# Reading a minibinder's interface, side chain by side chain

The target is a bacterial protein annotated as a putative beta-lactamase-inhibitor-like, PepSY-like domain-containing protein.

Target sequence: MMTRIARFWLPAFLLLWTGAAAPAAQGEKKISMKTAPPAVREAFEKQFPQARVLGVSEEKAPDGMLYEVESEWRGRHYDVTYKSSGALVSVEETIPMAEVPPAVAAALKKEFPSAKVVRAEKITEGGVLSYEFQLKGGPKKEAKFSAEGKLLASE

Starting minibinder, 93 residues: NLPPGLSIYDDIRRKRRKYRKLARAFMEASRGFLELLARRGEVDPEEVESAALAGDEEFLEELVEEAKREDTEESRALIRATRAFLRAFRAIQ

The two are predicted to dock like this:
């Protein structure tokens, strides 16, 4: 019975025993900023001072562990990804359509004329700028464009 | 191989969205049994959702074992939902 015994004994036992020996989860693990690597916390606080942290998660990637910090900062939503070292991987900023470059907006309408934009994001990764859209009402749910309006991917 | 124009981080973002959709569907399909367990103080639904997002098969199998101790529509729905979730989760990887 996983019930009250599992709640009081098993989680505590698992926390004591699941340290370095537990198999890593393959999906996304919700954590707190307090348990994130100090380098990640320090990098985020430097770049986004006084941001309201909404959540932190960790994921395994082929090149090591990744940490995503979701926040509201200066009235905008950010998803920022770091390596465990605190090295910045990407910044994803939710933006209004008015801030999408005209070339990208035109390309989006040309490629997906029947789609409605649910969310627009500006993505910076390795110094490279791109724009990603969550869509509905058309054949695709997502589309990513270069800053020049070239379609990079859709799904 | 990654599709043209994508990095490994784009692939991770796409998979993350798929995992979140699967976890949401699992929570909806399992709601009846999870609410029973939560009312009895036996689980925290947020912990169950976190386990699903993580693909924590060990935790989810413990829930299935608990469900097997009861033979109700709610317990059978959780068992079916867990099996469907794990199949779909593994297929994304």
């Amino acid at each position: 019975m996983m019930t009250r015994i599992a709640r009081f004994w098993l989680p505590a036992f698992l926390l004591l025993w699941t340290g370095a020996a537990a198999p890593a989860a393959q999906g996304e693990k919700k954590i707190s900023m307090k348990t994130a690597p100090p380098a990640v916390r320090e990098a985020f606080e430097k770049q986004f001072p006084q941001a309201r942290v909404l959540g932190v998660s960790e994921e395994k990637a082929p090149d090591g562990m990744l940490y995503e910090v979701e926040s509201e900062w200066r009235g905008r939503h950010y998803d920022v990804t770091y390596k465990s070292s605190g090295a910045l991987v990407s910044v994803e900023e939710t933006i209004p359509m008015a801030e999408v470059p005209p070339a990208v907006a035109a390309a989006l309408k040309k490629e997906f004329p029947s789609a409605k934009v649910v969310r627009a994001e500006k993505i910076t990764e390795g110094g490279v700028l791109s724009y990603e859209f969550q869509l509905k009402g058309g054949p695709k749910k997502e589309a990513k464009f270069s800053a020049e309006g070239k379609l990079l991917a859709s799904e | 191989n990654l599709p043209p124009g994508l990095s490994i981080y784009d692939d991770i973002r796409r998979k993350r969205r798929k995992y979140r959709k699967l976890a949401r569907a699992f929570m909806e399909a399992s709601r009846g049994f999870l609410e029973l367990l939560a009312r009895r103080g036996e689980v925290d639904p947020e912990e169950v959702e976190s386990a699903a997002l993580a693909g924590d098969e060990e935790f989810l199998e413990e829930l299935v074992e608990e469900a097997k101790r009861e033979d109700t529509e709610e317990s059978r729905a959780l068992i079916r939902a867990t099996r469907a979730f794990l199949r779909a989760f593994r297929a994304i990887q």

All structures and binding effects here are computed rather than measured, so they may be mistaken.

The binder lays its first helix across the target's glutamate-rich strands. Along that helix, Arg13, Arg14, Arg16, Arg17, Lys18 and Arg20 form salt bridges, while Tyr9 and Ile12 rest against target Leu66. The backbone of the binder's second helix hydrogen-bonds to the target loop around Glu28.

## Design 1

Under Ser7→Lys + Arg13→Leu + Lys18→Arg + Arg20→Glu, predicted binding is far worse than at the start. No reliable pose emerges. Binder Arg13 had paired with target Glu92 and Glu125, and Arg20 with target Glu28 and Glu68. Removing one charge and reversing the other probably suits this acidic surface poorly.

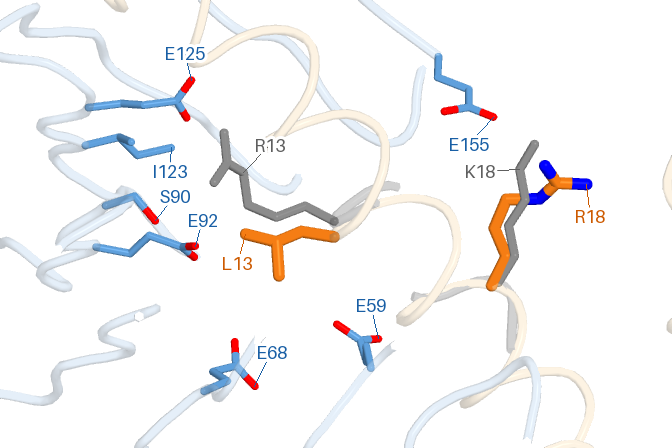
Arg13→Leu and Lys18→Arg laid onto the earlier pose near target Glu92, Glu125 and Glu155, with old side chains gray, new ones orange and target residues blue. Dashes in these pictures mark polar contacts in a single prediction; the description keeps to bonds found in a majority of the models.

## Design 2

Note on Arg14→Ile + Tyr19→Phe: predicted binding stays about level. Ile14 still leans on target Glu155, without the salt bridge, and Phe19 covers target Gly27 as tyrosine did. Neither that bridge nor the hydroxyl seems essential. The starting design stays.

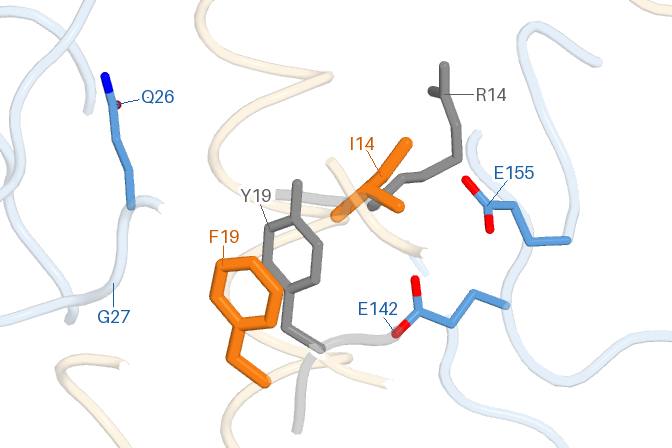
Arg14→Ile and Tyr19→Phe with target Gly27 and Glu155.

## Design 3

The Pro4→Ala + Ile12→Lys variant shows much poorer predicted binding, with no dependable pose. Binder Pro4 only grazed target Leu152, but Ile12 sat against target Ala61 and Leu66. A charge on that nonpolar patch is the likelier problem.

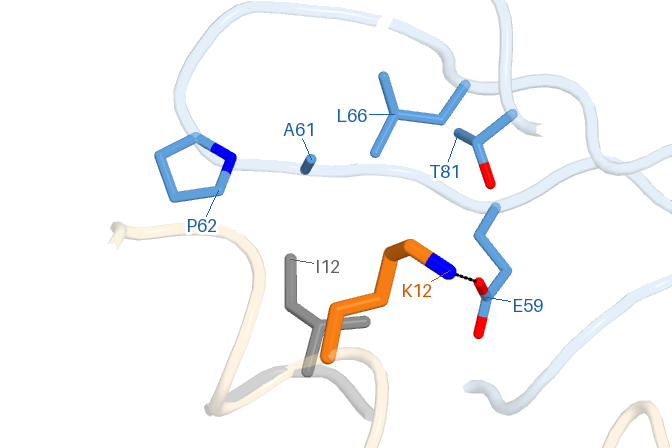
Ile12→Lys with target Ala61, Pro62 and Leu66.

## Design 4

Following Tyr19→Arg + Ala23→Thr + Arg69→Glu + Phe89→Leu, the binder is predicted to bind far more strongly. The pose shifts. Arg19 keeps the contact with target Gly27 and adds a salt bridge to target Glu59, while binder Glu69 and Glu66 pair with target Arg4. Leu89 loses touch with target Gly27, and Thr23 makes no lasting contact. The new charge pairs plausibly explain the gain, and all four replacements enter the best design so far.

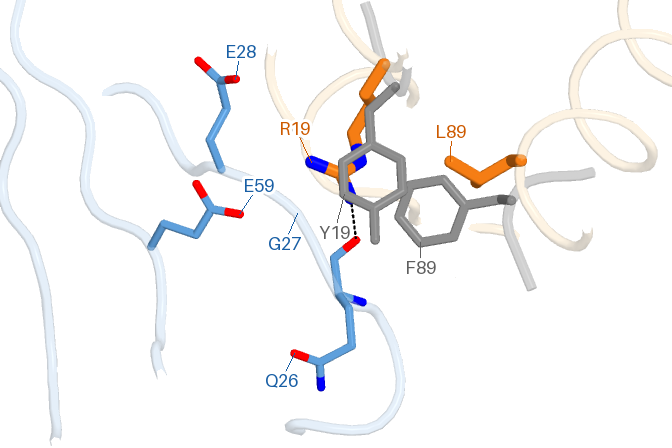
Tyr19→Arg and Phe89→Leu with target Gly27, Glu28 and Glu59.

## Design 5

Once Gly32→Ala + Arg40→Pro + Leu53→Glu + Glu69→Arg are in the sequence, expected affinity is far lower than design 4's. Glu53 pairs with target Lys30 but sits beside the like charge of target Glu28, and Arg69 gives up the bridge to target Arg4. Pro40, away from the interface, may also disrupt the first helix.

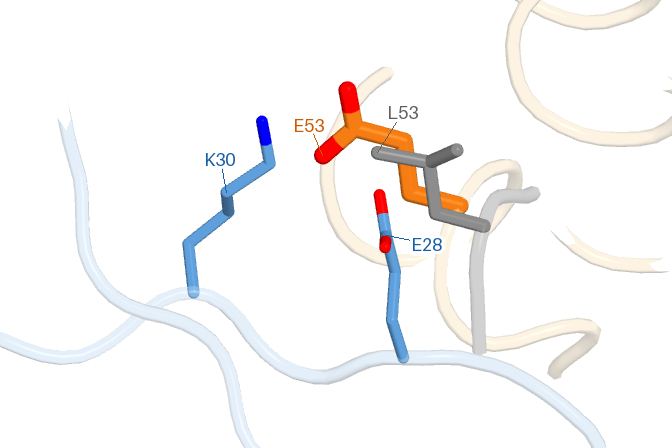
Leu53→Glu with target Glu28 and Lys30.

## Design 6

For predicted binding, Glu42→Arg + Ser50→Glu + Leu53→Ala + Phe59→Ala is harmful. Ala53 keeps the backbone hydrogen bond to target Glu28 but loses leucine's packing against that residue and target Lys30. Binder Glu66 also parts from target Arg4. The other new side chains touch the target lightly or not at all.

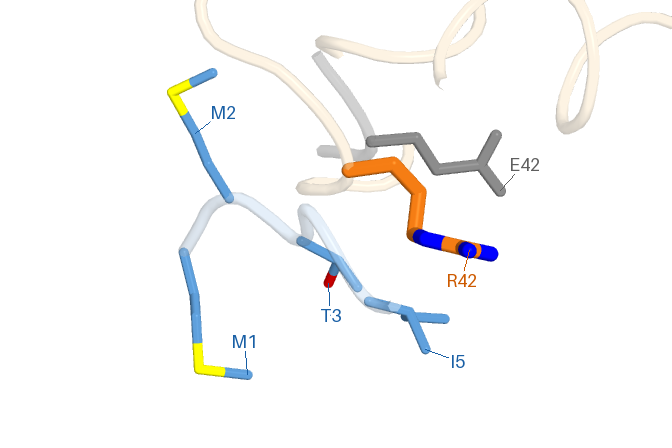
Glu42→Arg with target Met2 and Ile5.

## Design 7

Under Ser7→His + Glu42→Trp + Leu60→Ile + Glu66→Met, modelled binding is worse. His7 lacks serine's hydrogen bond to target Glu125, and Met66 cannot bridge to target Arg4. In the shifted pose, binder Arg13 trades target Ser90 and Glu125 for Glu132. Nothing steady forms at Trp42 or Ile60 to compensate.

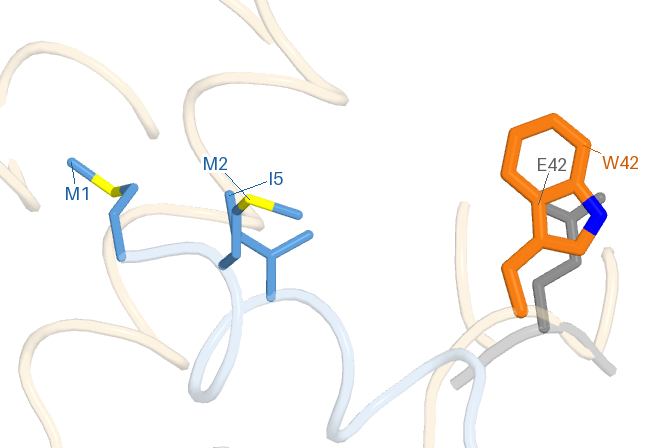
Glu42→Trp with target Met1, Met2 and Ile5.

## Design 8

Note on Leu6→Tyr + Arg13→Asn + Glu42→Tyr + Leu53→Arg: predicted binding drops steeply. Asn13 hydrogen-bonds to target Ser90 and Glu92, but being neutral, it loses the salt bridges to target Glu92 and Glu125. Tyr6 still meets target Ala153, and Arg53 gains a bridge to target Glu28. As in design 1, the missing Arg13 is a suspect.

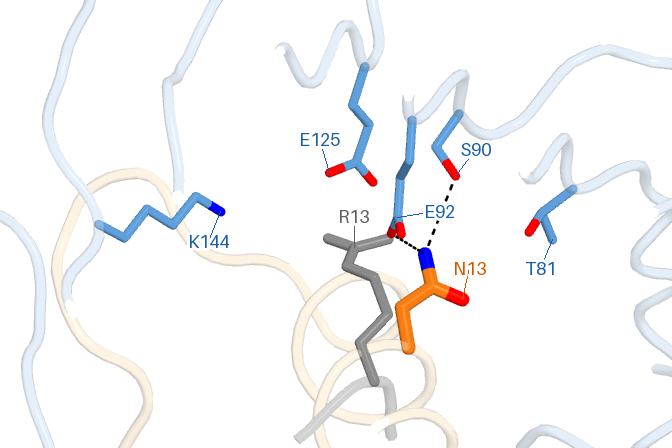
Arg13→Asn with target Ser90, Glu92 and Glu125.

## Design 9

The Thr23→Val + Leu89→Phe variant shows better predicted binding than design 4. The restored Phe89 lies against target Gln26, where leucine had no steady hold. Binder Arg19 now packs against target Gln26 and Glu28, and Arg20 hydrogen-bonds to target Ser57. Val23 stays off the target, so any contribution is presumably indirect. Both replacements carry forward into the best design so far.

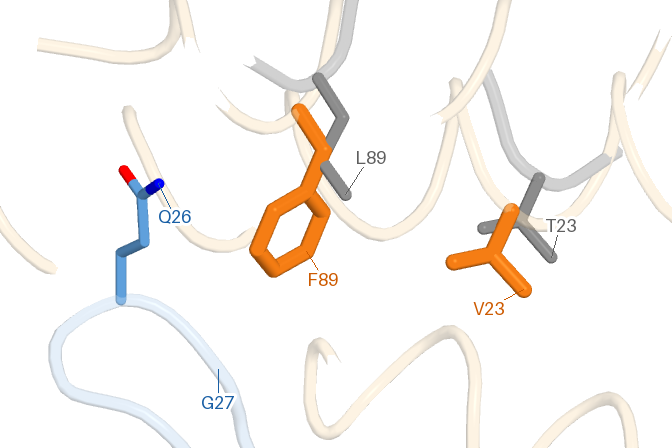
Leu89→Phe and Thr23→Val with target Gln26 and Gly27.

## Design 10

Following Arg17→Ile + Arg19→His, the binder is expected to bind far more weakly than design 9. Arg17 had bridged to target Glu132 and Glu142, and Arg19 to target Glu28 and Glu59. Ile17 only brushes target Glu142, and His19 target Gly27. These side chains seem to lack the necessary reach and charge.

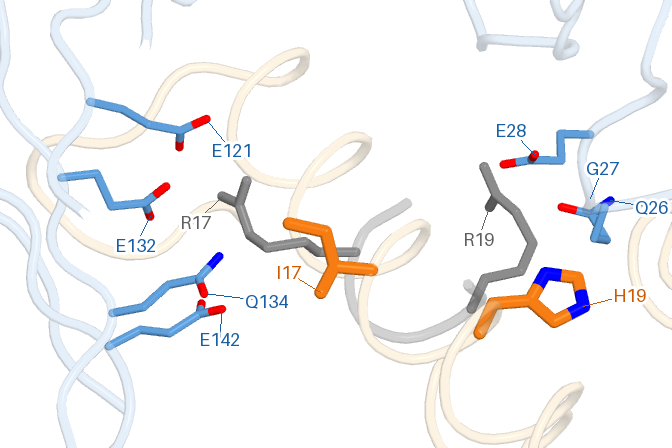
Arg19→His and Arg17→Ile with target Gly27, Glu28, Glu132 and Glu142.

## Design 11

Once Arg20→Tyr + Phe89→Gln are in place, predicted affinity is much lower. Tyr20 hardly reaches target Glu28 and loses arginine's links to target Glu28, Glu68 and Ser57. Gln89 only skims target Gln26, and binder Arg19 lets go of that residue too, suggesting that these neighbors support each other.

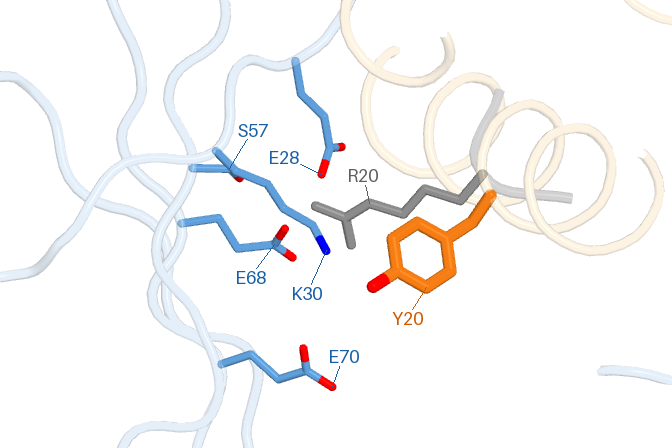
Arg20→Tyr with target Glu28, Ser57 and Glu68.

## Design 12

For predicted binding, Val43→Ala + Asp44→Thr is essentially inconsequential. These binder loop positions make no lasting contact with the target before or after, which probably explains the tolerance. Design 9 stays.

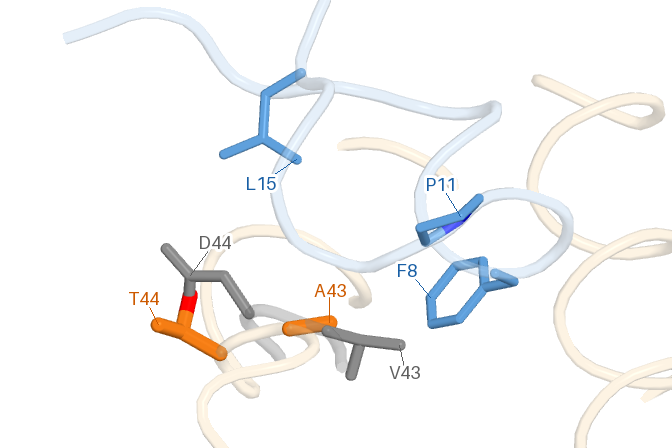
Val43→Ala and Asp44→Thr with target Phe8, Pro11 and Leu15.

## Design 13

Under Ala54→Met + Glu62→Gly, modelled binding is about the same. Met54 keeps the backbone hydrogen bond to target Glu28 and adds packing against target Lys29, while Gly62 grazes target Trp9. Binder Arg19 loses target Gln26, so gains and losses may cancel. Neither replacement is kept.

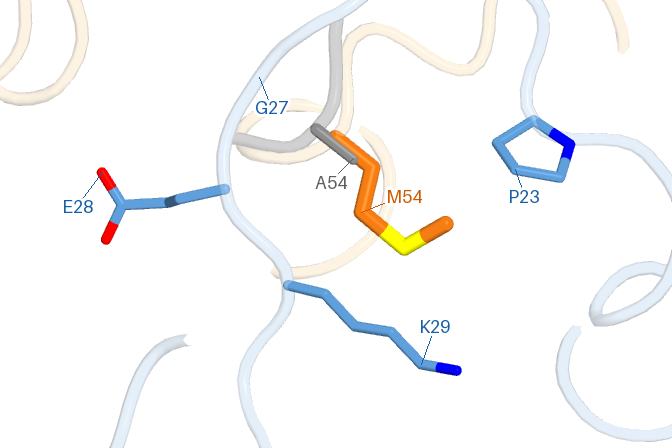
Ala54→Met with target Glu28 and Lys29.

## Design 14

Note on Leu6→Phe + Ile8→Leu + Arg20→Met + Glu47→Gln: predicted binding falls sharply. None of the new side chains holds the target steadily. Met20 is long but uncharged, and loses the bridges to target Glu28 and Glu68. Phe6 leaves target Ala153, and the shifted pose pulls binder Ile12 off target Ala61.

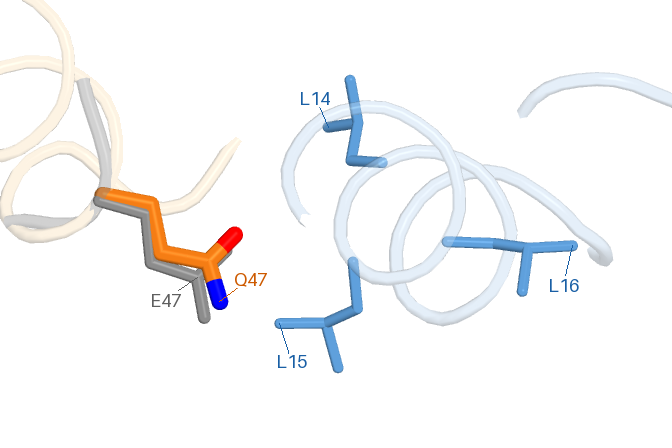
Glu47→Gln with target Leu14, Leu15 and Leu16.

## Design 15

The Arg17→Ser + Arg20→Leu + Lys21→Tyr + Ile92→Arg variant shows far poorer predicted binding, and its placement is uncertain. Tyr21 removes a like charge near target Lys141, but that probably matters less than losing the arginines that held target Glu132, Glu142, Glu28 and Glu68.

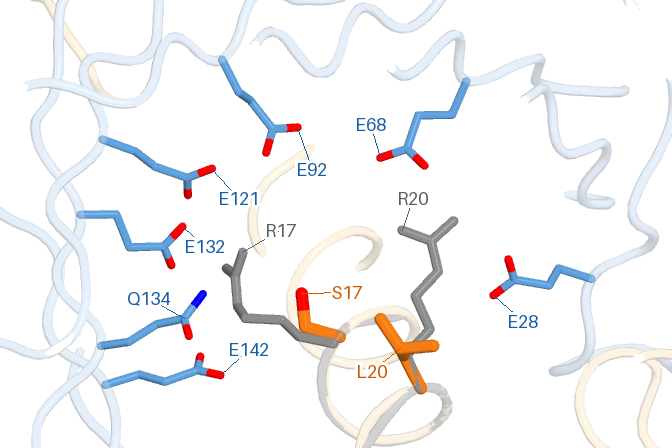
Arg17→Ser and Arg20→Leu laid onto the earlier pose near target Glu28, Glu68, Glu132 and Glu142.

## Design 16

Following Ile12→Lys + Arg14→Met + Lys18→Ser + Ser50→Ala, the binder is predicted to bind much more weakly, again without a reliable pose. Met14 and Ser18 cannot form the old salt bridges to target Glu155. Lys12, shared with design 3, reinforces the suspicion that the patch at target Ala61 and Leu66 needs a nonpolar partner.

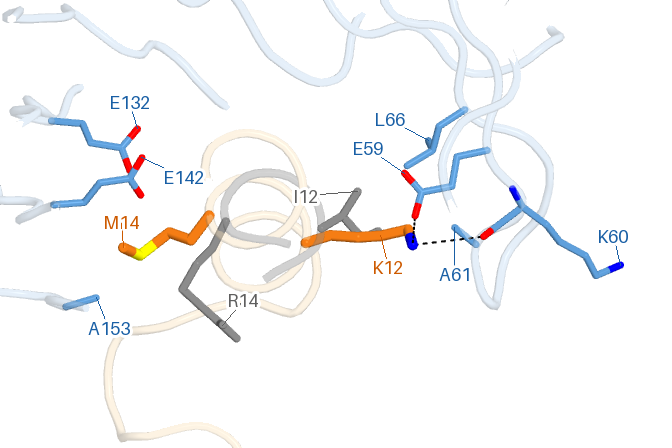
Ile12→Lys and Arg14→Met with target Ala61, Leu66 and Ala153.

## Design 17

Once Arg16→Gly + Ile92→Leu are in the sequence, expected affinity is lower. Gly16 forfeits the bridges to target Glu59 and Glu68 and may loosen the helix. Binder Arg19 also loses target Gln26, and Arg20 loses target Ser57. Leu92 gives up only a faint touch on target Gln26.

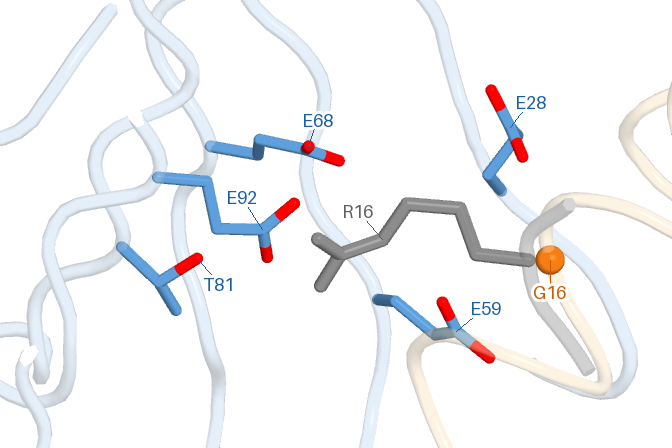
Arg16→Gly with target Glu28, Glu59 and Glu68.

## Design 18

For predicted binding, Asp10→Leu + Ile92→Tyr is very harmful. Binder Asp10 had paired with target Lys144. The binder now adopts a different pose, with Leu10 against target Val89 and Glu125, and Tyr92 hydrogen-bonded to target Glu142. The lost charge pair may have helped position the helix.

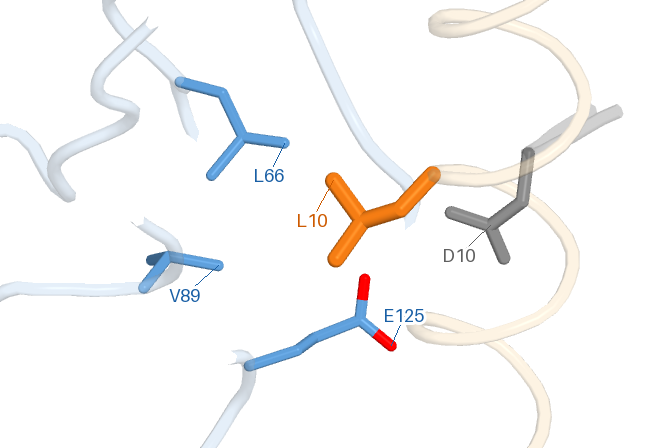
Asp10→Leu with target Leu66, Val89 and Glu125, the old binder laid onto the new pose.

## What this target wants

The best design overall is design 9, predicted to bind far better than the start. Its net replacements are Tyr19→Arg + Ala23→Val + Arg69→Glu.

Final sequence: NLPPGLSIYDDIRRKRRKRRKLVRAFMEASRGFLELLARRGEVDPEEVESAALAGDEEFLEELVEEAKEEDTEESRALIRATRAFLRAFRAIQ

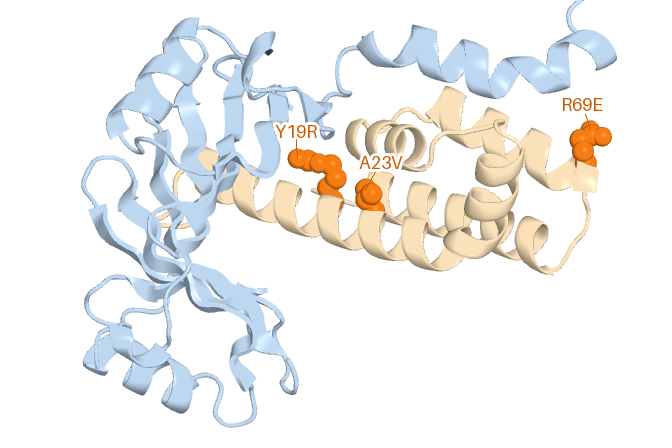
The final complex, target pale blue and binder pale orange, with side chains that differ from the start as orange spheres.

Replacements always came in groups, so single-position lessons are inferences. The predictions favor a first helix with arginines at 13, 16, 17, 19 and 20, long and positive enough to engage the target's glutamates. Every design that replaces Arg20 has far worse predicted binding.

They also favor nonpolar packing from binder Ile12 on target Ala61 and Leu66, Leu53 on target Glu28 and Lys30, and Phe89 on target Gln26. Binder Tyr9, never varied, also covers target Leu66. Acidic side chains suit the target's basic spots: binder Asp10 meets target Lys144, and Glu69 meets the target's N-terminal region, at Arg7 in the final model.

Binder positions 14, 43, 44, 54 and 62 tolerate at least some change. The predictions argue against lysine at 12, against removing the helix's key arginines, and against placing acidic residues beside target Glu28.